An exposed strand edge beside a loop poses a mixed chemical problem: backbone groups need hydrogen-bond partners to replace water, while nearby side chains range from oily to charged. Such a site, at the end of a helix in an HTH crp-type domain-containing protein from Verrucomicrobiota, was the target for a nanobody. All structures and changes in binding described here were predicted, not measured.

Target: MRSDPTKDFRSFALRMLGSMSQHLRVIVGLLDDLTLKDMETRLANWLLKQCPRPVGVAQVEIKLDRTKRVLAAEFGATSETLSRSLAKFRDRKLLRVKGNTLVVTRPAELQKLFREHLGEV

Starting nanobody: QVQLQESGGGLVQAGGSLRLSCAASGGTSSIIIEGWFRQAPGKEREFVAASNLRRQIKYYADSVRGRFTISRDNAKNTVYLEMNSLKPEDTAVYYCAAINYDTNYVLDERAYPFWGQGTQVTVSS

Predicted structure:
């Protein structure tokens, strides 16, 4: 007999929790994407501030005088998040890392990436 | 007033190396940026390399990247330009220059109030 209200409510609650879990998973994924994209934008901006005007005419070598943990804190990020963004920029050939020195190898491409993150095409 | 004196120019064969020096005197604690420019016969003066001492940033023109290195000896108030793998097109008069304020316009010779007299570099085939 299907007239037990407690059983119907429990079944409905389980379906709602499943649906909420699915929506939470999607939302967490969106927040992760936004957090990474924001860090890439901050890193690109910080690197571009070190570049001369006009951008793209000269290679830039930036010597770091602090640890990655301290630098990441200036971005409001963890050292792991900074390291992931640096690795992504290295894979794109936008920078190289030489010990304690960052080398911006393609400043014009870095500027294009920054403008694309801001919605400028 | 800041005064700059270049030295170390000369004749070298293609593929060779040379180190230019730029000794600074007079008010040197005000220097923020030190740079090198060069002028080949019949050409406009062009940027070579610079160093922002406050921010610890080095800048290199594309034509010299990987071959030239800018460095500094703070005790001697001297900046160096180490030139490796020299090519005949590197032949020019090399000028040392300095800026006493922080700026991003290090490629523009008009940003530099202080200049040396230049030293000749000749790279033979």
């Amino acid at each position: 007999m299907r007239s037990d209200p407690t059983k119907d409510f429990r079944s409905f609650a389980l379906r709602m929790l499943g649906s909420m879990s699915q929506h939470l998973r999607v939302i967490v994924g969106l927040l992760d994407d936004l957090t990474l994209k924001d860090m890439e934008t901050r890193l690109a901006n910080w690197l571009l501030k070190q570049c001369p005007r006009p951008v793209g005419v000269a290679q830039v070598e930036i010597k770091l005088d602090r640890t990655k943990r301290v630098l990441a804190a200036e971005f409001g990020a963890t050292s792991e998040t900074l390291s992931r963004s640096l690795a992504k920029f290295r894979d794109r050939k936008l920078l190289r890392v030489k010990g304690n020195t960052l080398v911006v190898t393609r400043p014009a491409e870095l500027q294009k990436l920054f403008r694309e993150h801001l919605g400028e095409v | 007033q800041v005064q700059l004196q270049e030295s170390g120019g000369g004749l070298v064969q293609a593929g060779g190396s040379l180190r230019l020096s730029c000794a600074a005197s007079g008010g040197t604690s005000s220097i923020i940026i030190e740079g090198w420019f060069r002028q080949a016969p019949g050409k406009e003066r062009e940027f070579v390399a610079a160093s922002n001492l406050r921010r610890q940033i080095k800048y290199y023109a594309d034509s010299v990247r990987g071959r030239f290195t800018i460095s500094r000896d703070n005790a001697k108030n001297t900046v160096y330009l180490e030139m490796n793998s020299l090519k005949p097109e590197d032949t020019a008069v090399y000028y040392c220059a300095a800026i006493n304020y922080d700026t991003n316009y290090v490629l523009d010779e008009r940003a530099y109030p202080f200049w040396g007299q230049g030293t000749q570099v000749t790279v033979s085939s």

Residues are numbered sequentially along each chain, without antibody numbering. The parent is the best design so far.

## Round 1

Carrying Arg55 to Thr, Ile57 to Arg and Tyr59 to Arg in CDR2, with Leu107 to Ile in CDR3, the nanobody was probably a far weaker binder than the parent. No reliable complex emerged. The parent's Ile57 had rested against target Gln50 and Ile62, and its Tyr59 against target Pro52 and Val60. Arginines may have suited these largely nonpolar surfaces poorly.

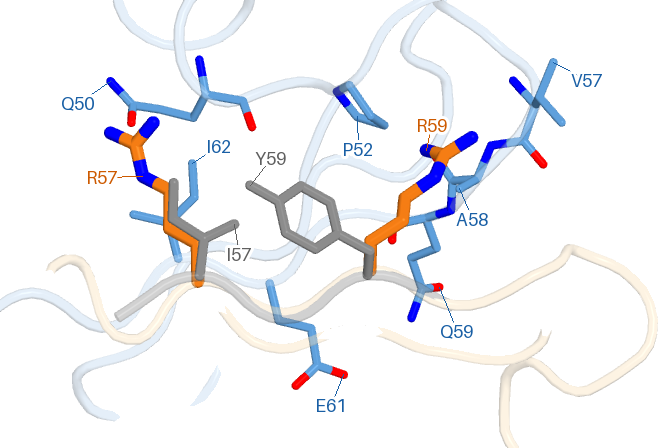
Tyr59 to Arg and Ile57 to Arg, overlaid on the parent's pose near Gln50, Pro52 and Ile62, with old side chains gray, new ones orange and target residues blue. Each close-up shows one of several predicted models, with close polar atoms joined by dashes; the discussion ignores those that don't recur across predictions.

## Round 2

The replacements were Arg55 to Lys in CDR2, and Tyr105 to Leu and Val106 to Asn in CDR3. The predicted outcome was a steep decline. In the parent, Tyr105 lay against target Arg53, while Arg55 and Val106 only grazed the target. The variant's placement was too uncertain to reveal a cause.

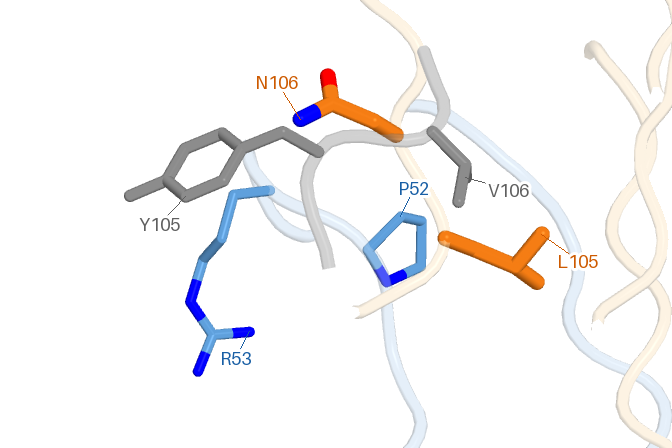
Tyr105 to Leu and Val106 to Asn, overlaid on the parent's pose beside target Pro52 and Arg53.

## Round 3

The CDR2 set Arg55 to Asn, Ile57 to Leu, Lys58 to Arg and Tyr59 to His fell far short of the parent in predicted binding. Again there was no dependable pose. The parent's Lys58 had paired backbone to backbone with target Glu61, and reshaping the side chains around that pairing may have unsettled it.

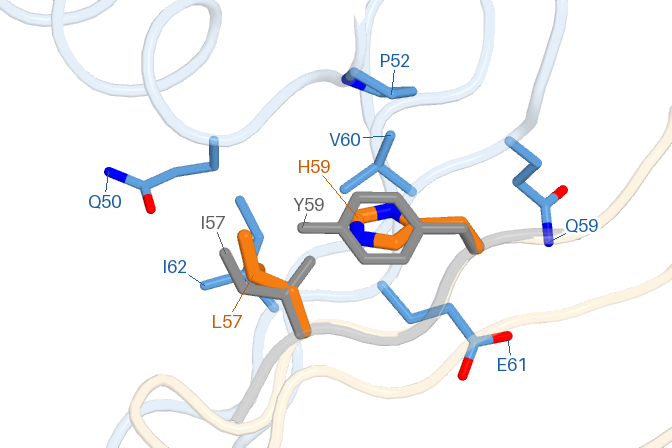
Ile57 to Leu and Tyr59 to His, overlaid on the parent's pose near target Gln50, Pro52, Val60 and Ile62.

## Round 4

Introducing Ile33 to Leu in CDR1, Ile57 to Val in CDR2, and Tyr105 to Asp and Asp108 to Glu in CDR3 gave tighter predicted binding. The binder's smaller Val57 kept contact with target Ile62 but left Gln50. Asp105 gave up the contact with target Arg53, and positions 33 and 108 still made no lasting contact. Binder Asn104 traded its backbone pairing with target Arg53 for hydrogen bonds to the backbone of Lys49 and Cys51, suggesting that CDR3 had resettled. No single replacement could be credited, and all four passed into the new parent.

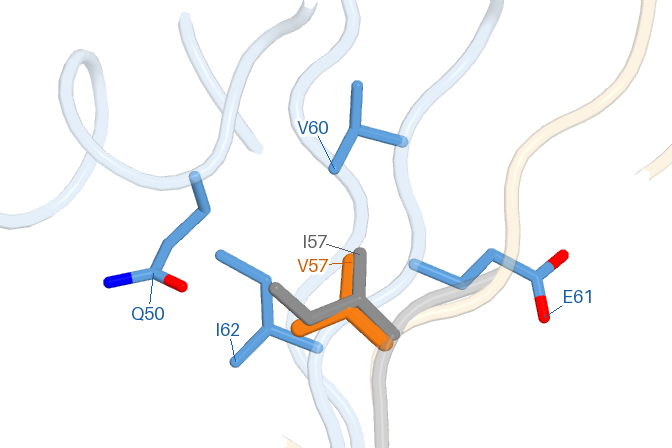
Ile57 to Val, with target Gln50, Val60, Glu61 and Ile62.

## Round 5

With Leu107 to Tyr in CDR3, the nanobody was expected to bind far more weakly. Leucine had touched target Pro52 and Val57. Tyrosine also reached Arg53 and Ala58 and hydrogen-bonded to the loop's backbone, although binder Val106 lost target Pro52. These richer contacts did not explain the decline; the ring may have been awkward to accommodate.

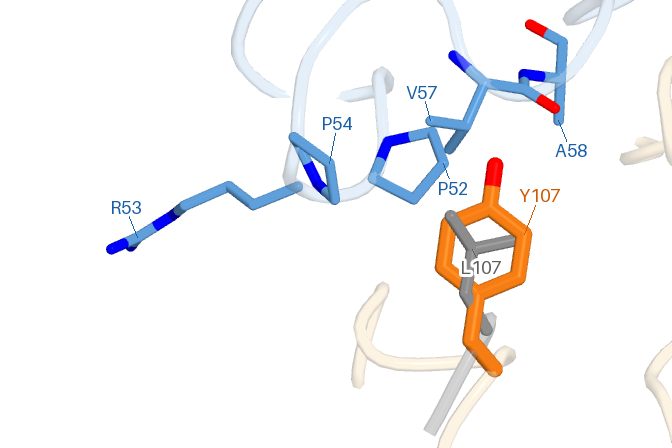
Leu107 to Tyr, with target Pro52, Arg53, Val57 and Ala58.

## Round 6

Arg55 to Pro in CDR2 was combined with Asn104 to Arg and Leu107 to Tyr in CDR3. Computed binding dropped sharply, and the complex could not be placed with confidence. Arginine removed the small amide that had bonded to target Lys49 and Cys51, but Tyr107 had already been costly alone and could have accounted for the result.

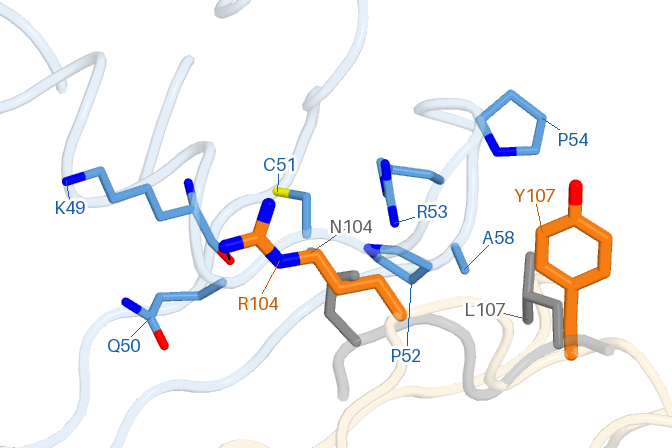
Asn104 to Arg and Leu107 to Tyr, near target Lys49, Cys51, Pro52 and Ala58.

## Round 7

Leu107 to Asp in CDR3 roughly matched the parent in the prediction. Aspartate kept target Val57 but lost Pro52, and binder Asn104 lost its bond to target Cys51. Perhaps in compensation, binder Phe47 and Tyr59 settled against target Val57, and binder Tyr60 paired with the backbone of target Ala58. Position 107 evidently did not have to be hydrophobic. The parent was kept.

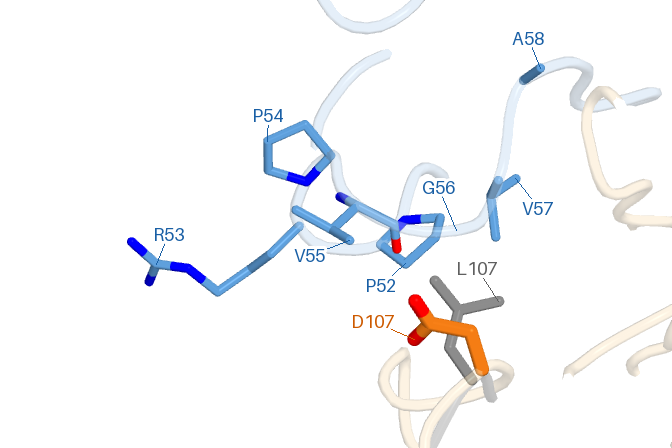
Leu107 to Asp, beside the target loop from Pro52 to Ala58.

## Round 8

Introducing Tyr59 to His in CDR2 gave much looser predicted binding. Histidine still touched target Pro52 and Val60 but lost tyrosine's hydrogen bond to the backbone of target Gln50. The shorter, more polar ring probably could not span that distance and made a poorer partner for the nonpolar patch.

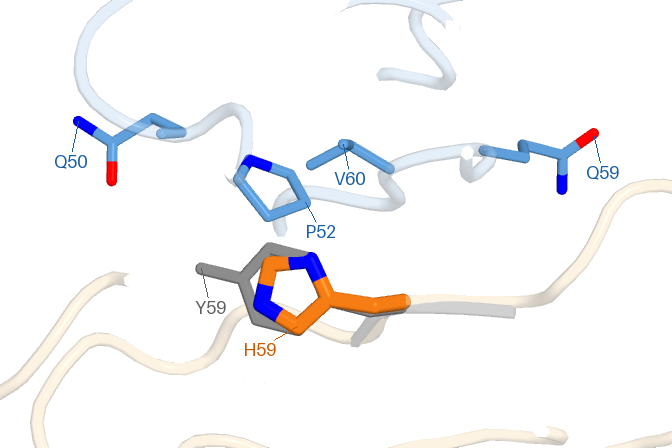
Tyr59 to His, with target Gln50, Pro52 and Val60.

## Round 9

Carrying Tyr59 to Leu, the nanobody was probably a weaker binder, though the loss was milder than with histidine. Leucine likewise covered target Pro52 and Val60 without bonding to Gln50, and binder Asn104 lost its bonds to target Lys49 and Cys51. Together, these variants suggested that tyrosine supplied both an oily surface and a well-placed hydroxyl.

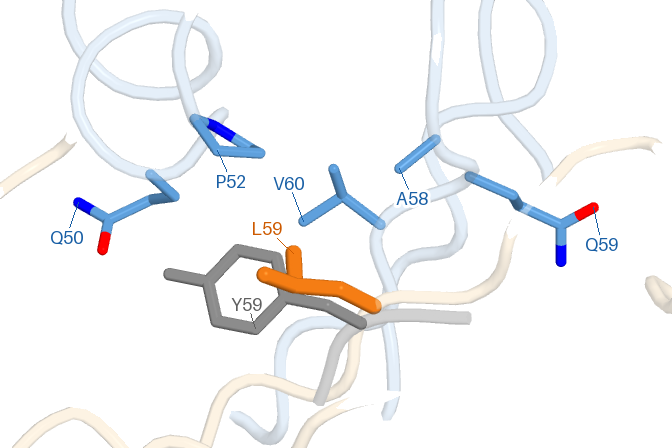
Tyr59 to Leu, with target Gln50, Pro52 and Val60.

## Round 10

The replacements were Gln56 to Glu, Lys58 to Arg and Tyr59 to Trp in CDR2, plus Leu107 to Met in CDR3. The modelled outcome was a large decline. Trp59 preserved tyrosine's contacts, including the hydrogen bond, and Met107 added target Ala58. However, Glu56 lost the backbone pairing with target Lys63, and Arg58 brought positive charge close to that same lysine. Either could have hurt, as could tryptophan's bulk.

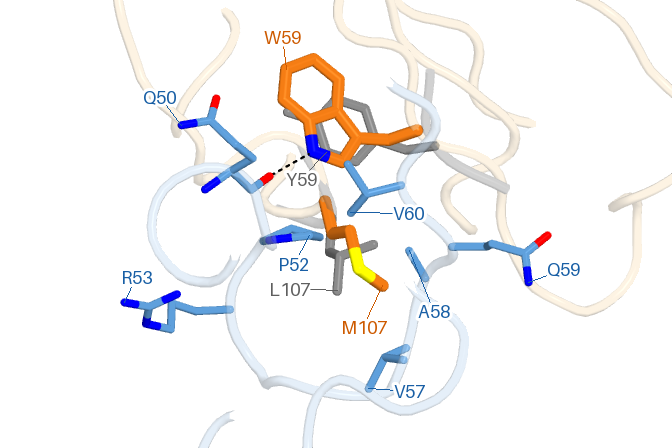
Leu107 to Met and Tyr59 to Trp, with target Gln50, Pro52, Val57, Ala58 and Val60.

## Round 11

Lys58 to Glu in CDR2, with Asn104 to Gln and Leu107 to Ile in CDR3, outperformed the parent in predicted binding. Glu58 retained the backbone pairing with target Glu61 and, despite approaching that like charge, formed a salt bridge with target Lys63. The longer Gln104 extended its hydrogen bonding to the backbones of target Leu48 and Arg53. Ile107 kept only target Val57. Charge pairing and added reach were both plausible contributors, and the whole set became the parent.

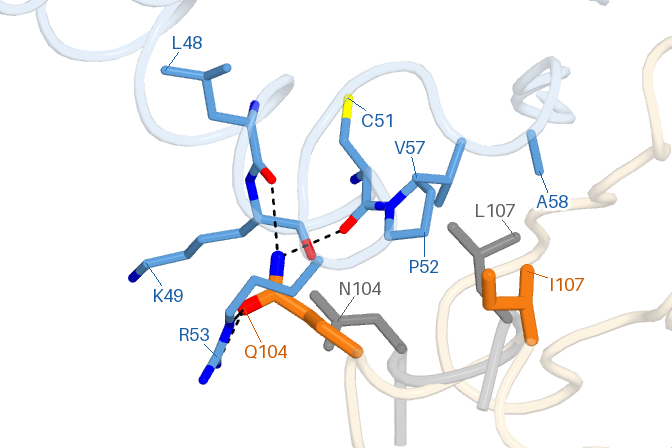
Asn104 to Gln and Leu107 to Ile, with target Leu48, Lys49, Cys51, Arg53 and Val57.

## Round 12

Introducing Arg55 to His, Val57 to Tyr and Tyr59 to Phe in CDR2, with Ile107 to Leu in CDR3, gave far looser computed binding. No trustworthy pose was found. Phenylalanine lacked the hydroxyl for bonding to target Gln50, and a tyrosine at binder position 57 may have crowded target Gln50 and Ile62, where valine had fitted.

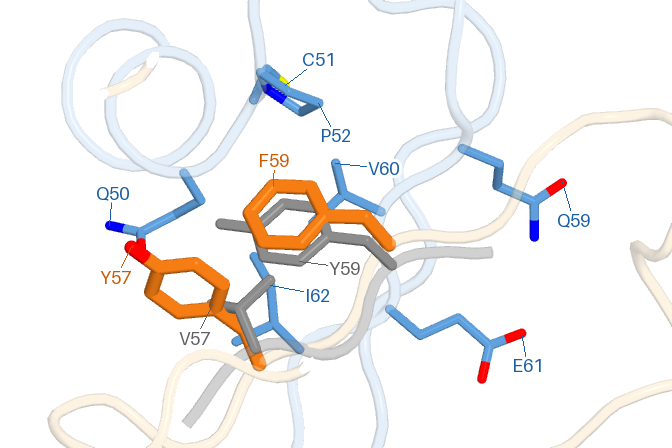
Tyr59 to Phe and Val57 to Tyr, near target Gln50, Pro52, Val60 and Ile62.

## Round 13

With Gln56 to Phe and Glu58 to Ile in CDR2, and Val106 to Ile in CDR3, the nanobody was expected to bind about as well as the parent, which was retained. Ile58 gave up the salt bridge to target Lys63 but also ended the like-charge approach to Glu61. Phe56 added contact with target Arg66, and Ile106 touched target Pro52 as valine had. The backbone pairings survived, and the side-chain effects may have cancelled.

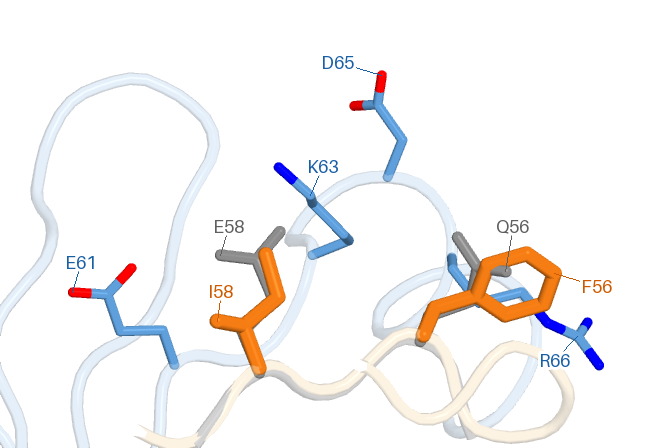
Gln56 to Phe and Glu58 to Ile, with target Glu61, Lys63 and Arg66.

## Round 14

A single replacement was made in CDR3, Gln104 to Val, and the predicted outcome was an improvement. Glutamine's hydrogen bonds to the target backbone disappeared, and valine instead nestled against target Gln50, Cys51 and Pro52. Binder Arg55 gained a bond to the backbone of target Lys49. A compact nonpolar group may have cost less to immobilize and strip of water than a flexible amide. This variant became the parent.

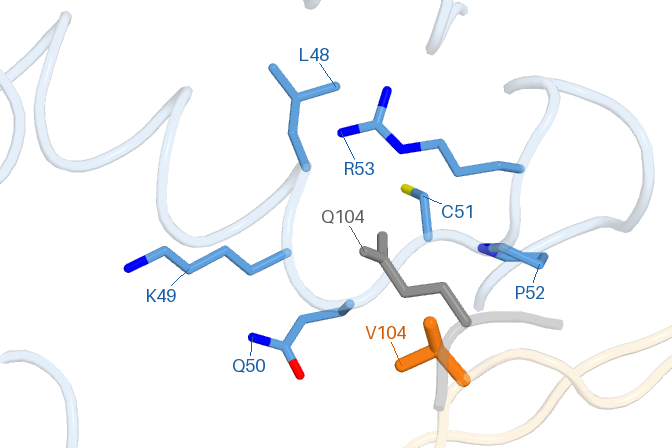
Gln104 to Val, beside target Leu48 through Arg53.

## Round 15

Arg55 to Pro in CDR2 underperformed the parent in modelled binding. Arginine had by now been hydrogen-bonding to target Gln50 and the backbone of Lys49, whereas proline only brushed Gln50. Losing a donor at the end of the target's helix was the likely cost, though proline may also have strained CDR2.

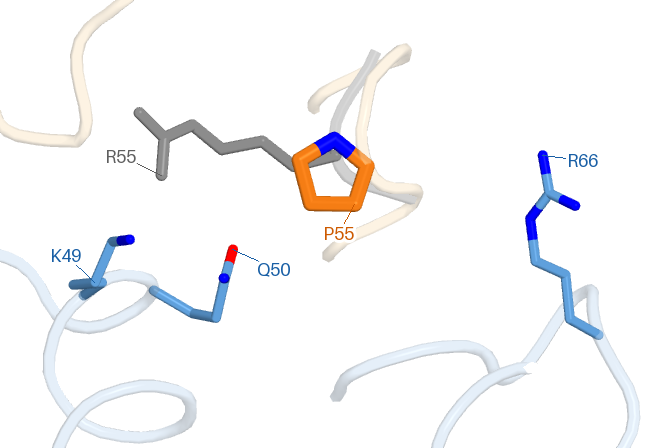
Arg55 to Pro, with target Lys49, Gln50 and Arg66.

## Round 16

Introducing Leu53 to Ile, Gln56 to Gly and Glu58 to Lys in CDR2, with Val104 to Asn in CDR3, gave much looser predicted binding. Position 53 still made no lasting contact. Gly56 and Lys58 kept their backbone pairings but lost the side-chain contacts with target Lys63, including the salt bridge. Asn104 bonded to the backbone of target Lys49 and Cys51 but left Gln50 and Pro52, and binder Arg55 lost its bond to target Lys49. The decline could not be pinned on one replacement.

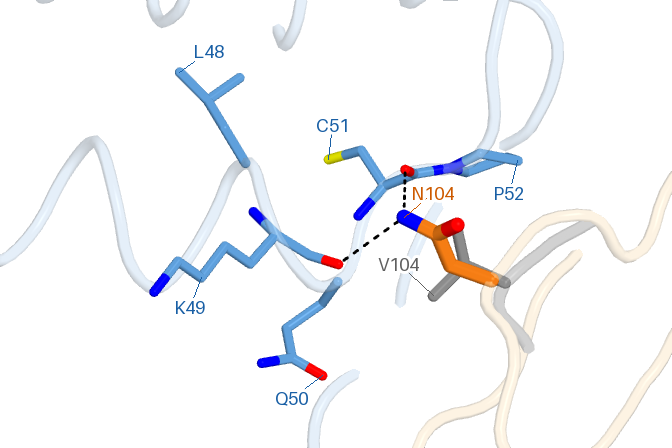
Val104 to Asn, with target Lys49, Gln50, Cys51 and Pro52.

## What the target wanted

The best design came from round 14, with a confidently modelled interface and predicted binding far better than at the start. It carried Ile33 to Leu, Ile57 to Val, Lys58 to Glu, Asn104 to Val, Tyr105 to Asp, Leu107 to Ile and Asp108 to Glu.

Final nanobody: QVQLQESGGGLVQAGGSLRLSCAASGGTSSIILEGWFRQAPGKEREFVAASNLRRQVEYYADSVRGRFTISRDNAKNTVYLEMNSLKPEDTAVYYCAAINYDTVDVIEERAYPFWGQGTQVTVSS

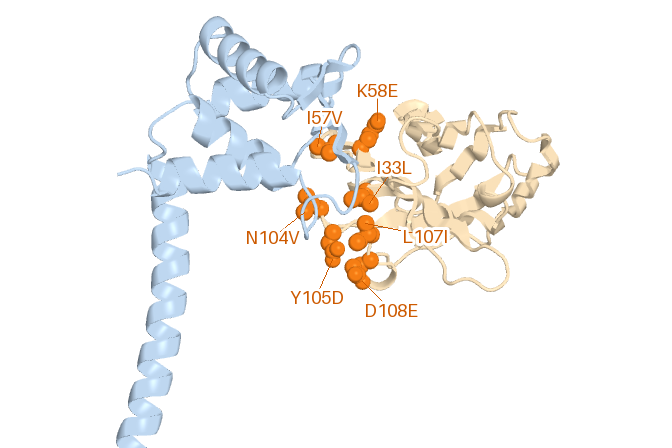
The final complex, with the target pale blue, the binder pale orange and side chains that differ from the start as orange spheres.

The predictions favored an intact strand pairing, joining the backbones of binder positions 56, 58 and 60 to target Lys63, Glu61 and Gln59. Single replacements supported three side chains on the binder: Tyr59 to cover target Pro52 and Val60 while bonding to Gln50, a compact nonpolar Val104 against target Cys51 and Pro52, and Arg55 as a donor to the helix end.

Valine at binder position 57 and glutamate at 58 were favored only within combinations, and the salt bridge appeared replaceable. Binder position 107 accepted leucine, isoleucine or aspartate. The predictions argued against tyrosine there, histidine or leucine at 59, proline at 55 and, less certainly, bulk at 57 or positive charge at 58. Extra hydrogen bonds alone were no guarantee of better predicted binding.